An exposed patch of helices and loops poses an awkward chemical problem. Aromatic and aliphatic side chains lie among polar and charged ones, so a binder has to cover the oily parts without stranding groups that would otherwise hydrogen-bond to water. Here the patch belonged to an XRE family transcriptional regulator, and the binder was a nanobody. All structures and binding effects were predictions from computer-built interfaces, and none was measured.

Target sequence: MQKLTKKQKLRKQELKPKTKLRKERKKHELTTVFMADLIGLKDRRQYEQKESGKAPFHDYEISIISNYFHKTESELFF

Starting nanobody: QVQLVESGGGLVQAGGSLRLSCAASRRTHRIVNMAWFRQAPGKEREFVAKINLALVTTTYGDSVKGRFTISRDKGKNTVYLQMDSLKPEDTAVYYCAASERMTPSEREEDFLYWGQGTQVTVSS

Modelled complex:
């Protein structure tokens, strides 16, 4: 029975599903396997956790995805 | 299925410029790198330039550095090759190619999709 740390509370409050990113990915008919490979993840479930807001994207992952779609961070992540 | 269609080839005087375009037929394909190769009569196909759409890095063959620029448009499905200071030695069929690999080599076998090519002829 662990008490949530401050970090865990902030993550629970502020990490949100990346619905704009999901919409853009599906518009291009891209799989989460492809997206995982694009940002250097070995497991599509790691990407799925990030897209659903259960884990954060690293700054370099955001950069790679934004470049690939040729869209701003705001258009995809925020 | 990805189809690549080149355009912009033609006849130009030495010292002139041309801009080649390569459009991919589908935006949803898993292309990460796009490249230009060229083949002069009687020669092997030669790497010209490549752009990584995810890392936004460019690579050029030694014979074209400083004269050619590869770029992409606002969408990810069209790539350009700006060719300046053209020489008769640049005369070739130019092929657009694409790869799903993050780090393809400059060898043609790392590119899965190919266009039909566009002729560039540079007269002296």
């Amino acid at each position: 029975m662990q008490k949530l740390t401050k970090k865990q509370k902030l993550r629970k409050q502020e990490l949100k599903p990346k619905t704009k990113l999901r919409k853009e990915r599906k518009k291009h008919e891209l799989t989460t396997v492809f997206m995982a490979d694009l940002i250097g993840l070995k497991d599509r479930r790691q990407y799925e956790q990030k897209e659903s807001g259960k884990a954060p994207f690293h700054d370099y992952e955001i950069s790679i995805i934004s470049n690939y779609f040729h869209k701003t961070e705001s258009e995809l992540f925020f | 299925q990805v189809q690549l269609v080149e355009s912009g080839g033609g006849l130009v005087q030495a010292g002139g410029s041309l801009r080649l375009s390569c459009a991919a037929s589908r935006r949803t394909h898993r292309i990460v790198n796009m490249a230009w190769f060229r083949q002069a009569p009687g020669k092997e196909r030669e790497f010209v330039a490549k752009i990584n759409l995810a890392l936004v890095t460019t690579t050029y063959g030694d014979s074209v550095k400083g004269r050619f620029t590869i770029s992409r448009d606002k969408g990810k499905n069209t790539v350009y090759l700006q060719m300046d200071s053209l020489k008769p030695e640049d005369t070739a069929v130019y092929y657009c190619a694409a790869s799903e690999r993050m780090t393809p080599s400059e060898r043609e076998e790392d590119f899965l999709y190919w266009g039909q090519g566009t002729q560039v002829t540079v007269s002296s």

Residues were numbered sequentially along each chain, without an antibody numbering scheme. All mutations were in the nanobody, and each mutant was built on and compared with the best design so far, called the reference. The first reference was the starting nanobody, which could not be placed reliably on the target.

A54F, in CDR2, decreased predicted affinity. It exchanged a methyl group for a bulky aromatic ring, but neither version had a dependable binding mode, so no contact could account for the difference.

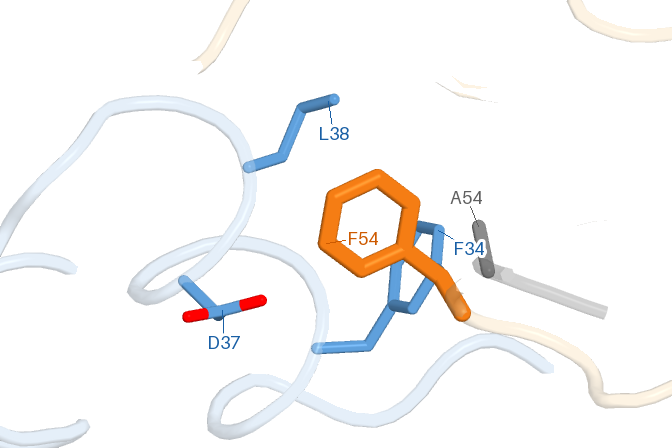
A54F near target Phe34, Asp37 and Leu38, with the earlier binder overlaid on the mutant's pose (old side chain gray, new one orange, target residues blue). Dashes in these pictures mark polar contacts in a single prediction; the text follows the consensus of the predictions, so the two can differ.

M102Y, in CDR3, was expected to hurt. A rigid phenol replaced the flexible methionine, and the nanobody's position on the target remained uncertain, leaving the cause unknown.

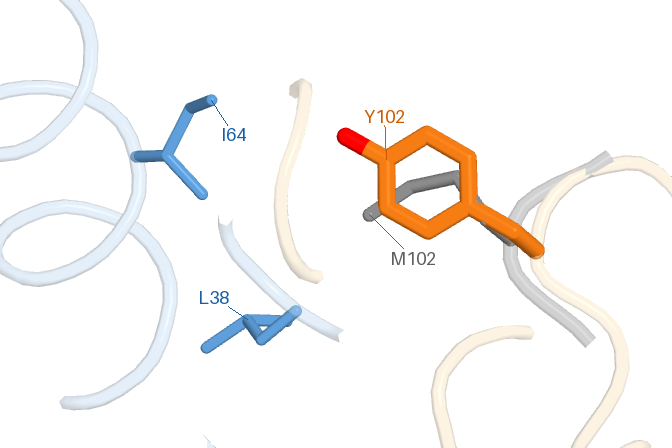
M102Y, shown with target Leu38 and Ile64.

With L55P in CDR2, predicted affinity decreased. Proline restricts the backbone and removes an amide hydrogen, but without a trustworthy complex neither effect could be tied to the result.

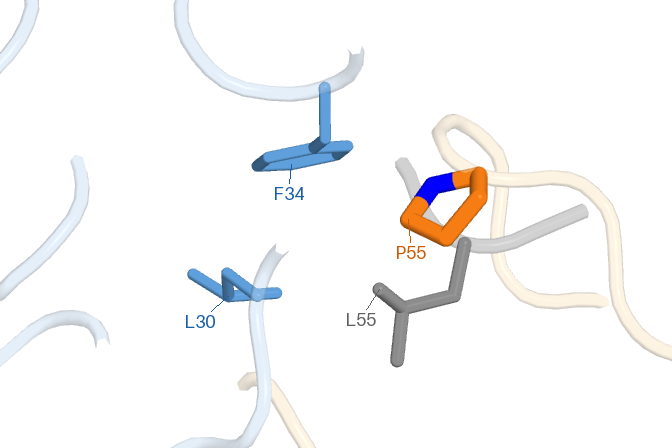
L55P with target Leu30 and Phe34, the earlier binder overlaid on the mutant's pose.

M102W was expected to hurt binding. Like tyrosine at this CDR3 position, tryptophan added aromatic surface without settling the nanobody anywhere. The starting sequence remained the reference.

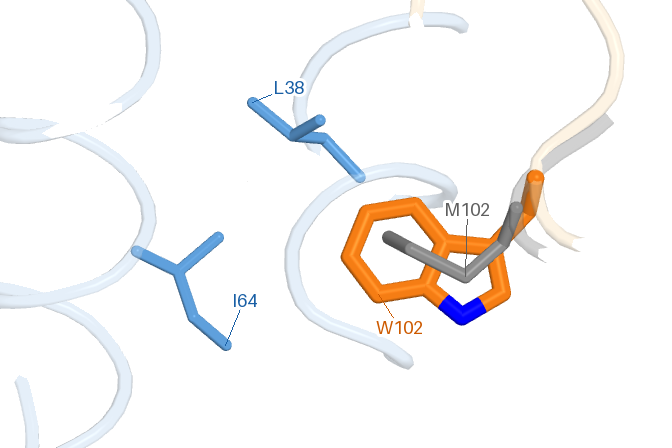
M102W, shown with target Leu38 and Ile64.

H29T+R30M+L53F+T103L increased predicted affinity greatly and became the reference. A credible complex now appeared. In CDR1, Met30 lay against target Phe34, while Thr29 grazed target His28, Leu30 and Tyr68. In CDR2, Phe53 rested on target Tyr68, and Leu103 in CDR3 made no persistent contact. Nonpolar side chains meeting the two target rings offered a plausible explanation, but the mutations arrived together and this mutant could not apportion the credit.

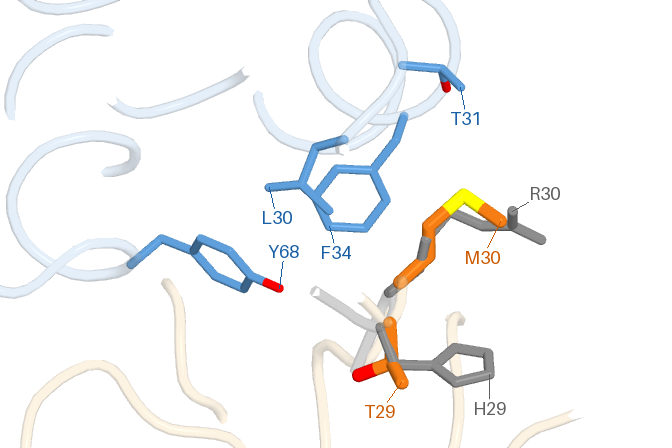
R30M and H29T beside target Leu30, Thr31, Phe34 and Tyr68.

Predicted affinity decreased with M30W. The indole kept methionine's contact with target Phe34 and also reached target Leu30. Elsewhere, the nanobody's Ala54 gained packing on target Tyr68 and its Leu55 on target Ile64, but framework Arg72 lost its hydrogen bond to the Tyr68 backbone. The large ring may have shifted the nanobody, at a cost that the extra packing did not repay.

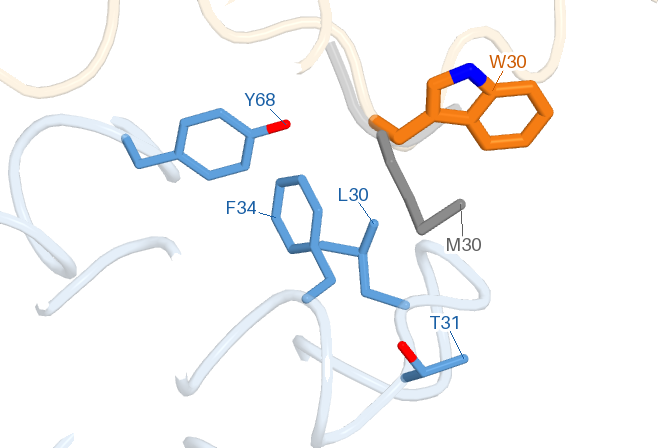
M30W beside target Leu30, Thr31, Phe34 and Tyr68.

T28V, in CDR1, was expected to help, and it was carried into the reference. Neither threonine nor valine touched the target consistently, so the contacts did not explain the gain. Exchanging a hydroxyl for a methyl group might have acted through the loop's own conformation.

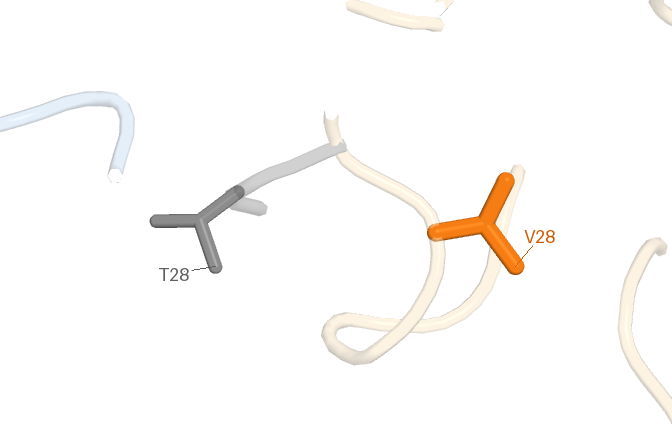
T28V, with the earlier binder overlaid on the mutant's pose and no target residue near enough to draw.

T29S left predicted affinity essentially unchanged, and Thr29 was kept. Both side chains only brushed target His28, Glu29, Leu30 and Tyr68. Serine retained the hydroxyl, and the missing methyl group apparently contributed little.

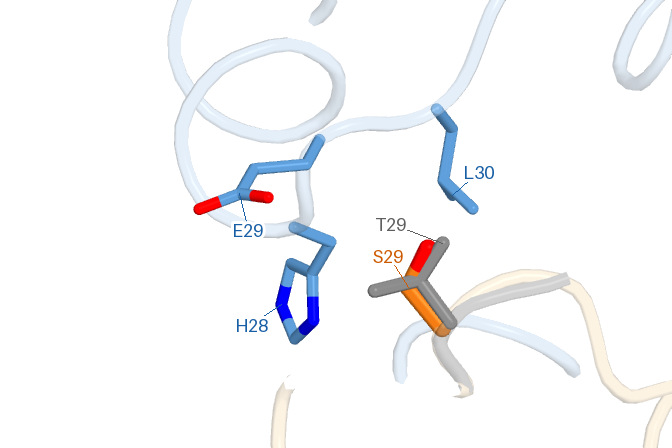
T29S beside target His28, Glu29 and Leu30.

For F53M, the decrease in predicted affinity was large. Phe53 had lain against target Tyr68, and with methionine in its place the complex could no longer be modelled reliably. Methionine is also hydrophobic, so the position probably needed the flat, rigid face of a ring against the tyrosine. This single substitution marked Phe53 as a likely anchor.

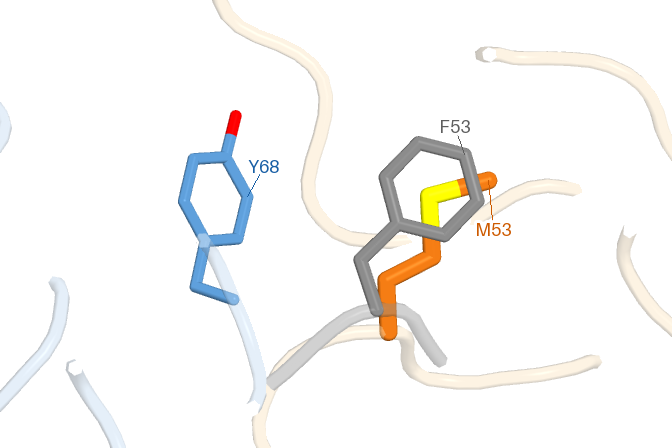
F53M, shown with target Tyr68.

T29F was expected to hurt. Where threonine had made only glancing contact, phenylalanine pressed on target His28 and Glu29, and its backbone hydrogen-bonded to target Tyr68. These closer contacts did not explain a loss. One possibility was that an oily ring suited this polar edge less well than the small hydroxyl-bearing threonine or serine.

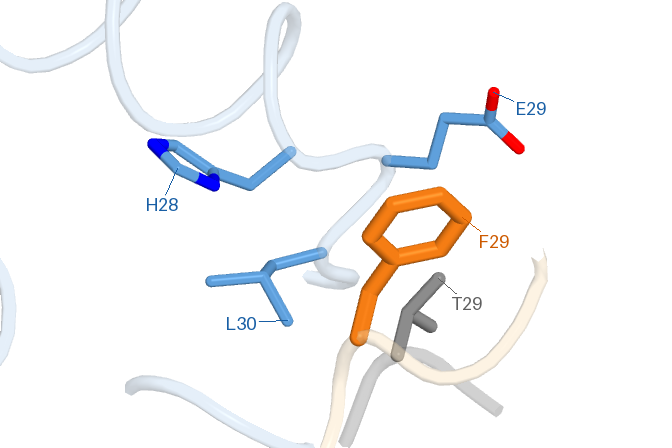
T29F beside target His28, Glu29 and Leu30.

V32A, in CDR1, increased predicted affinity and gave a new reference. Valine had touched target Phe34 and Leu38, whereas alanine kept only Phe34. Other nanobody residues gained packing: Thr29 on target Glu29, Met30 on target Thr31, and Ala54 on target Leu38. Trimming the branched side chain seemed to let both loops sit closer, with CDR2 taking up the Leu38 contact.

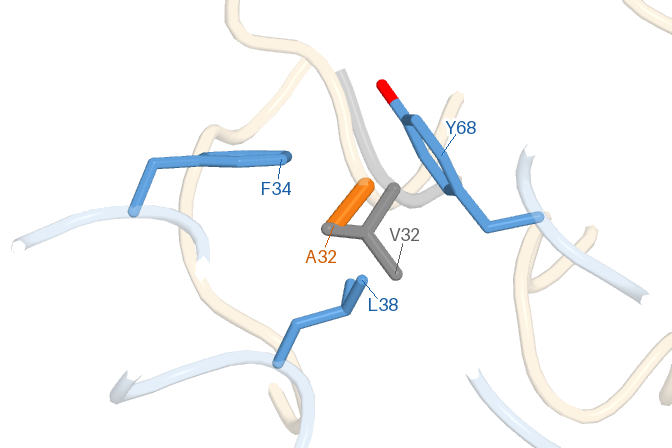
V32A among target Phe34, Leu38 and Tyr68.

L55Y was expected to hurt binding. Tyrosine made firm contact with target Ile64, which leucine had only skimmed. However, the neighboring Ala54 lost both its backbone hydrogen bond to target Asn67 and its packing on target Tyr68, and Met102 in CDR3 lost its backbone hydrogen bond to target Asp37. The larger side chain probably propped the nanobody away from more valuable interactions.

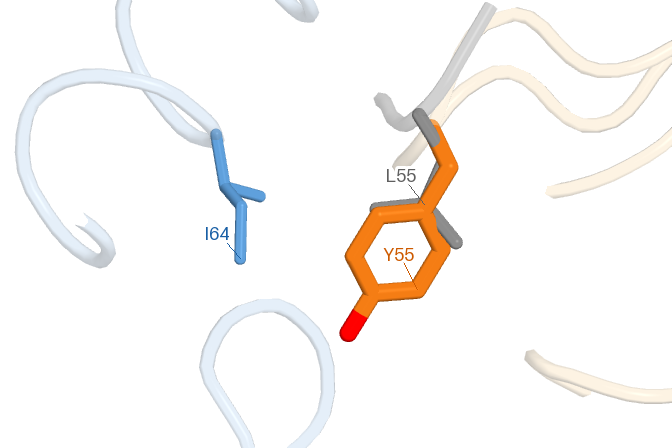
L55Y, shown with target Ile64.

Predicted affinity decreased sharply with I31V+A32G+F53P+A54L, and no reliable complex remained. In the reference, the Ile31 backbone had hydrogen-bonded to target Tyr68 and Ala32 had touched target Phe34. Phe53 had covered Tyr68, while Ala54 fitted against target Leu38 and Tyr68 and bonded through its backbone to Asn67. Losing the ring at position 53 might have been enough, given F53M, but a looser CDR1 or crowding by Leu54 could also have contributed.

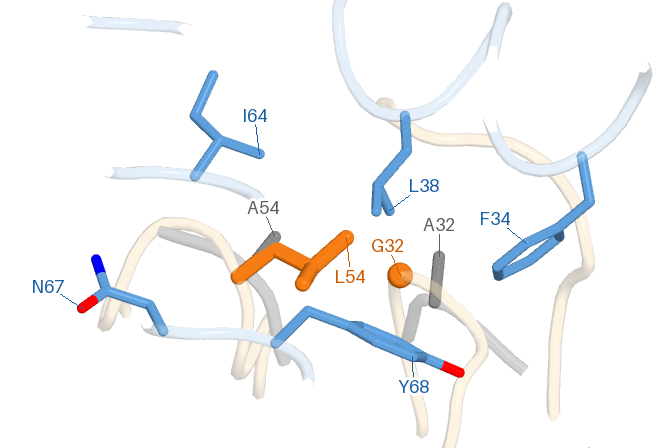
A54L and A32G with target Phe34, Leu38, Ile64, Asn67 and Tyr68, the mutant overlaid on the reference's pose.

F53L+A54S+V56E+R101K was expected to hurt severely, and its binding mode was undefined. It removed the ring facing target Tyr68, added a hydroxyl where Ala54 had met target Leu38 and Tyr68, and put a charge where Val56 had leaned on target Asn67. Arg101, in CDR3, had made only faint contact with target Asp37. The result fitted a need for Phe53, although no single mutation could be blamed.

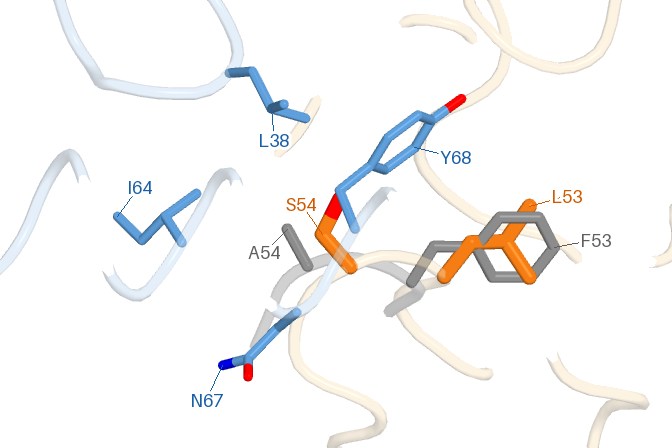
A54S and F53L with target Leu38, Ile64, Asn67 and Tyr68, the mutant overlaid on the reference's pose.

A32I+F53M+R101K+L103R caused a large decrease in predicted affinity and left the nanobody's placement in doubt. Isoleucine restored branched bulk where Ala32 had met target Phe34, while the CDR3 mutations altered residues with little or no target contact. F53M had already disrupted the complex by itself, presumably by giving up ring packing on target Tyr68, so little could be learned about the other three.

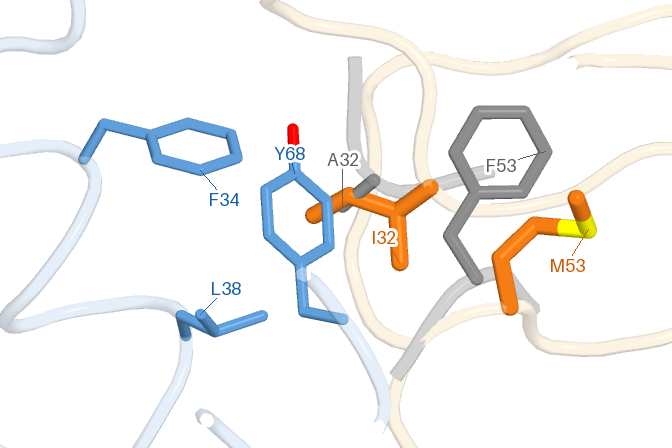
A32I and F53M, shown with target Phe34, Leu38 and Tyr68.

V56I, in CDR2, made no clear difference to predicted affinity, and the reference kept valine. Both branched side chains rested on target Asn67, which suggested that there was room for an extra carbon but little to gain from it.

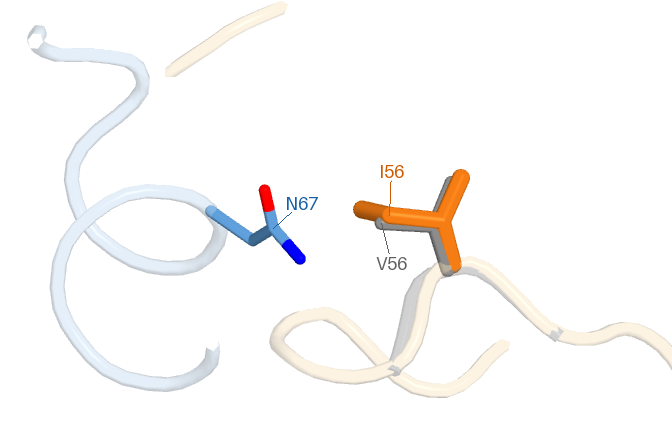
V56I beside target Asn67.

With L55Y+V56N+E100Y+M102L, predicted affinity decreased steeply, and the complex lost its defined geometry despite retaining Phe53. In the reference, Met102 had lain across target Asp37 and Leu38, with a backbone hydrogen bond to Asp37, and Val56 had touched target Asn67. Leu55 had been in light contact with target Ile64, and Glu100 with target Phe34 and Asp37. L55Y alone had done less harm, so the other mutations together probably added to the damage, though their shares were unresolved.

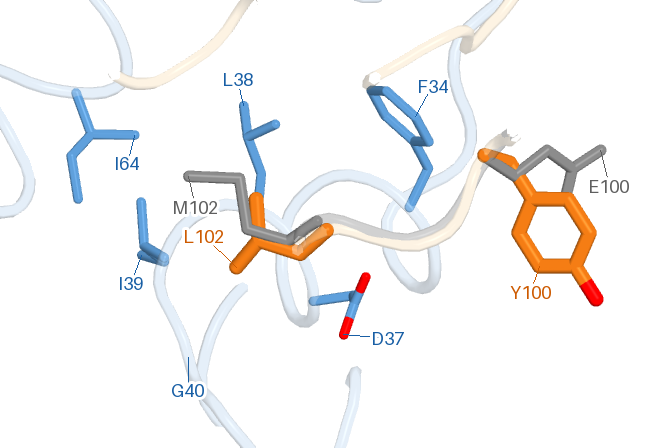
M102L and E100Y with target Phe34, Asp37, Leu38 and Ile64, the mutant overlaid on the reference's pose.

M30R, which restored the starting residue, was expected to hurt. Arginine still reached target Leu30 and Phe34 but lost methionine's contact with target Thr31. Its charged tip was probably a poorer match for this largely nonpolar spot. Taken with M30W, the result pointed to an uncharged, flexible side chain of moderate size.

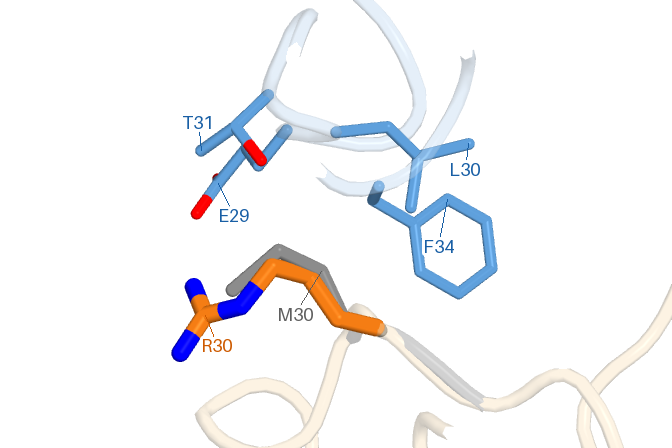
M30R beside target Glu29, Leu30, Thr31 and Phe34.

The best design overall was the reference carrying T28V+H29T+R30M+V32A+L53F+T103L. Its interface was modelled with confidence, and its predicted affinity was far above that of the start.

Final nanobody: QVQLVESGGGLVQAGGSLRLSCAASRRVTMIANMAWFRQAPGKEREFVAKINFALVTTTYGDSVKGRFTISRDKGKNTVYLQMDSLKPEDTAVYYCAASERMLPSEREEDFLYWGQGTQVTVSS

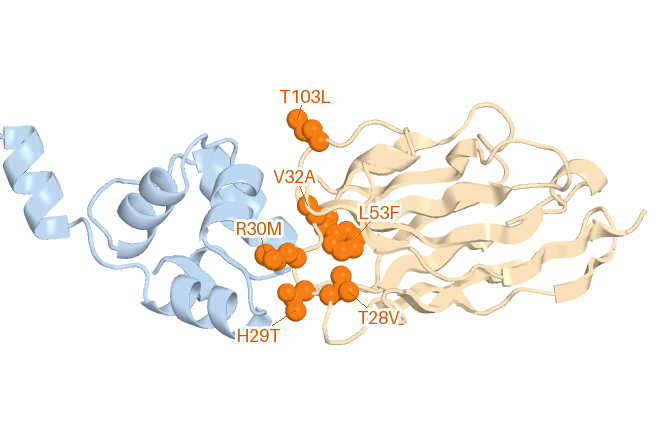
The whole final complex, with the target in pale blue, the nanobody in pale orange and side chains that differ from the start as orange spheres.

The predictions favored a binder organized around the target's Tyr68 and Phe34. Tyr68 was best served by an aromatic ring at nanobody position 53, alongside hydrogen bonds from the Ile31 backbone and from framework Arg72, the latter to the tyrosine's main chain. Phe34 suited the flexible, nonpolar Met30, which also covered target Leu30 and Thr31, and the small Ala32. Ala54 fitted against target Leu38 and Tyr68 with its backbone bonded to Asn67, and Met102 spanned target Asp37 and Leu38, although neither position was tested singly in a well-defined complex.

Around that core, the models accepted threonine or serine at position 29, where Thr29 hydrogen-bonded to the backbone of target Glu29, and valine or isoleucine at position 56 against target Asn67. Framework Lys74 rested on target His70, and valine was preferred to threonine at position 28 for no visible reason. The predictions argued against removing the ring at position 53, placing arginine at 30 or keeping valine at 32. They also disfavored large aromatics at 29, 30 and 55, which added local contact yet decreased predicted affinity, in the latter two cases with hydrogen bonds lost elsewhere.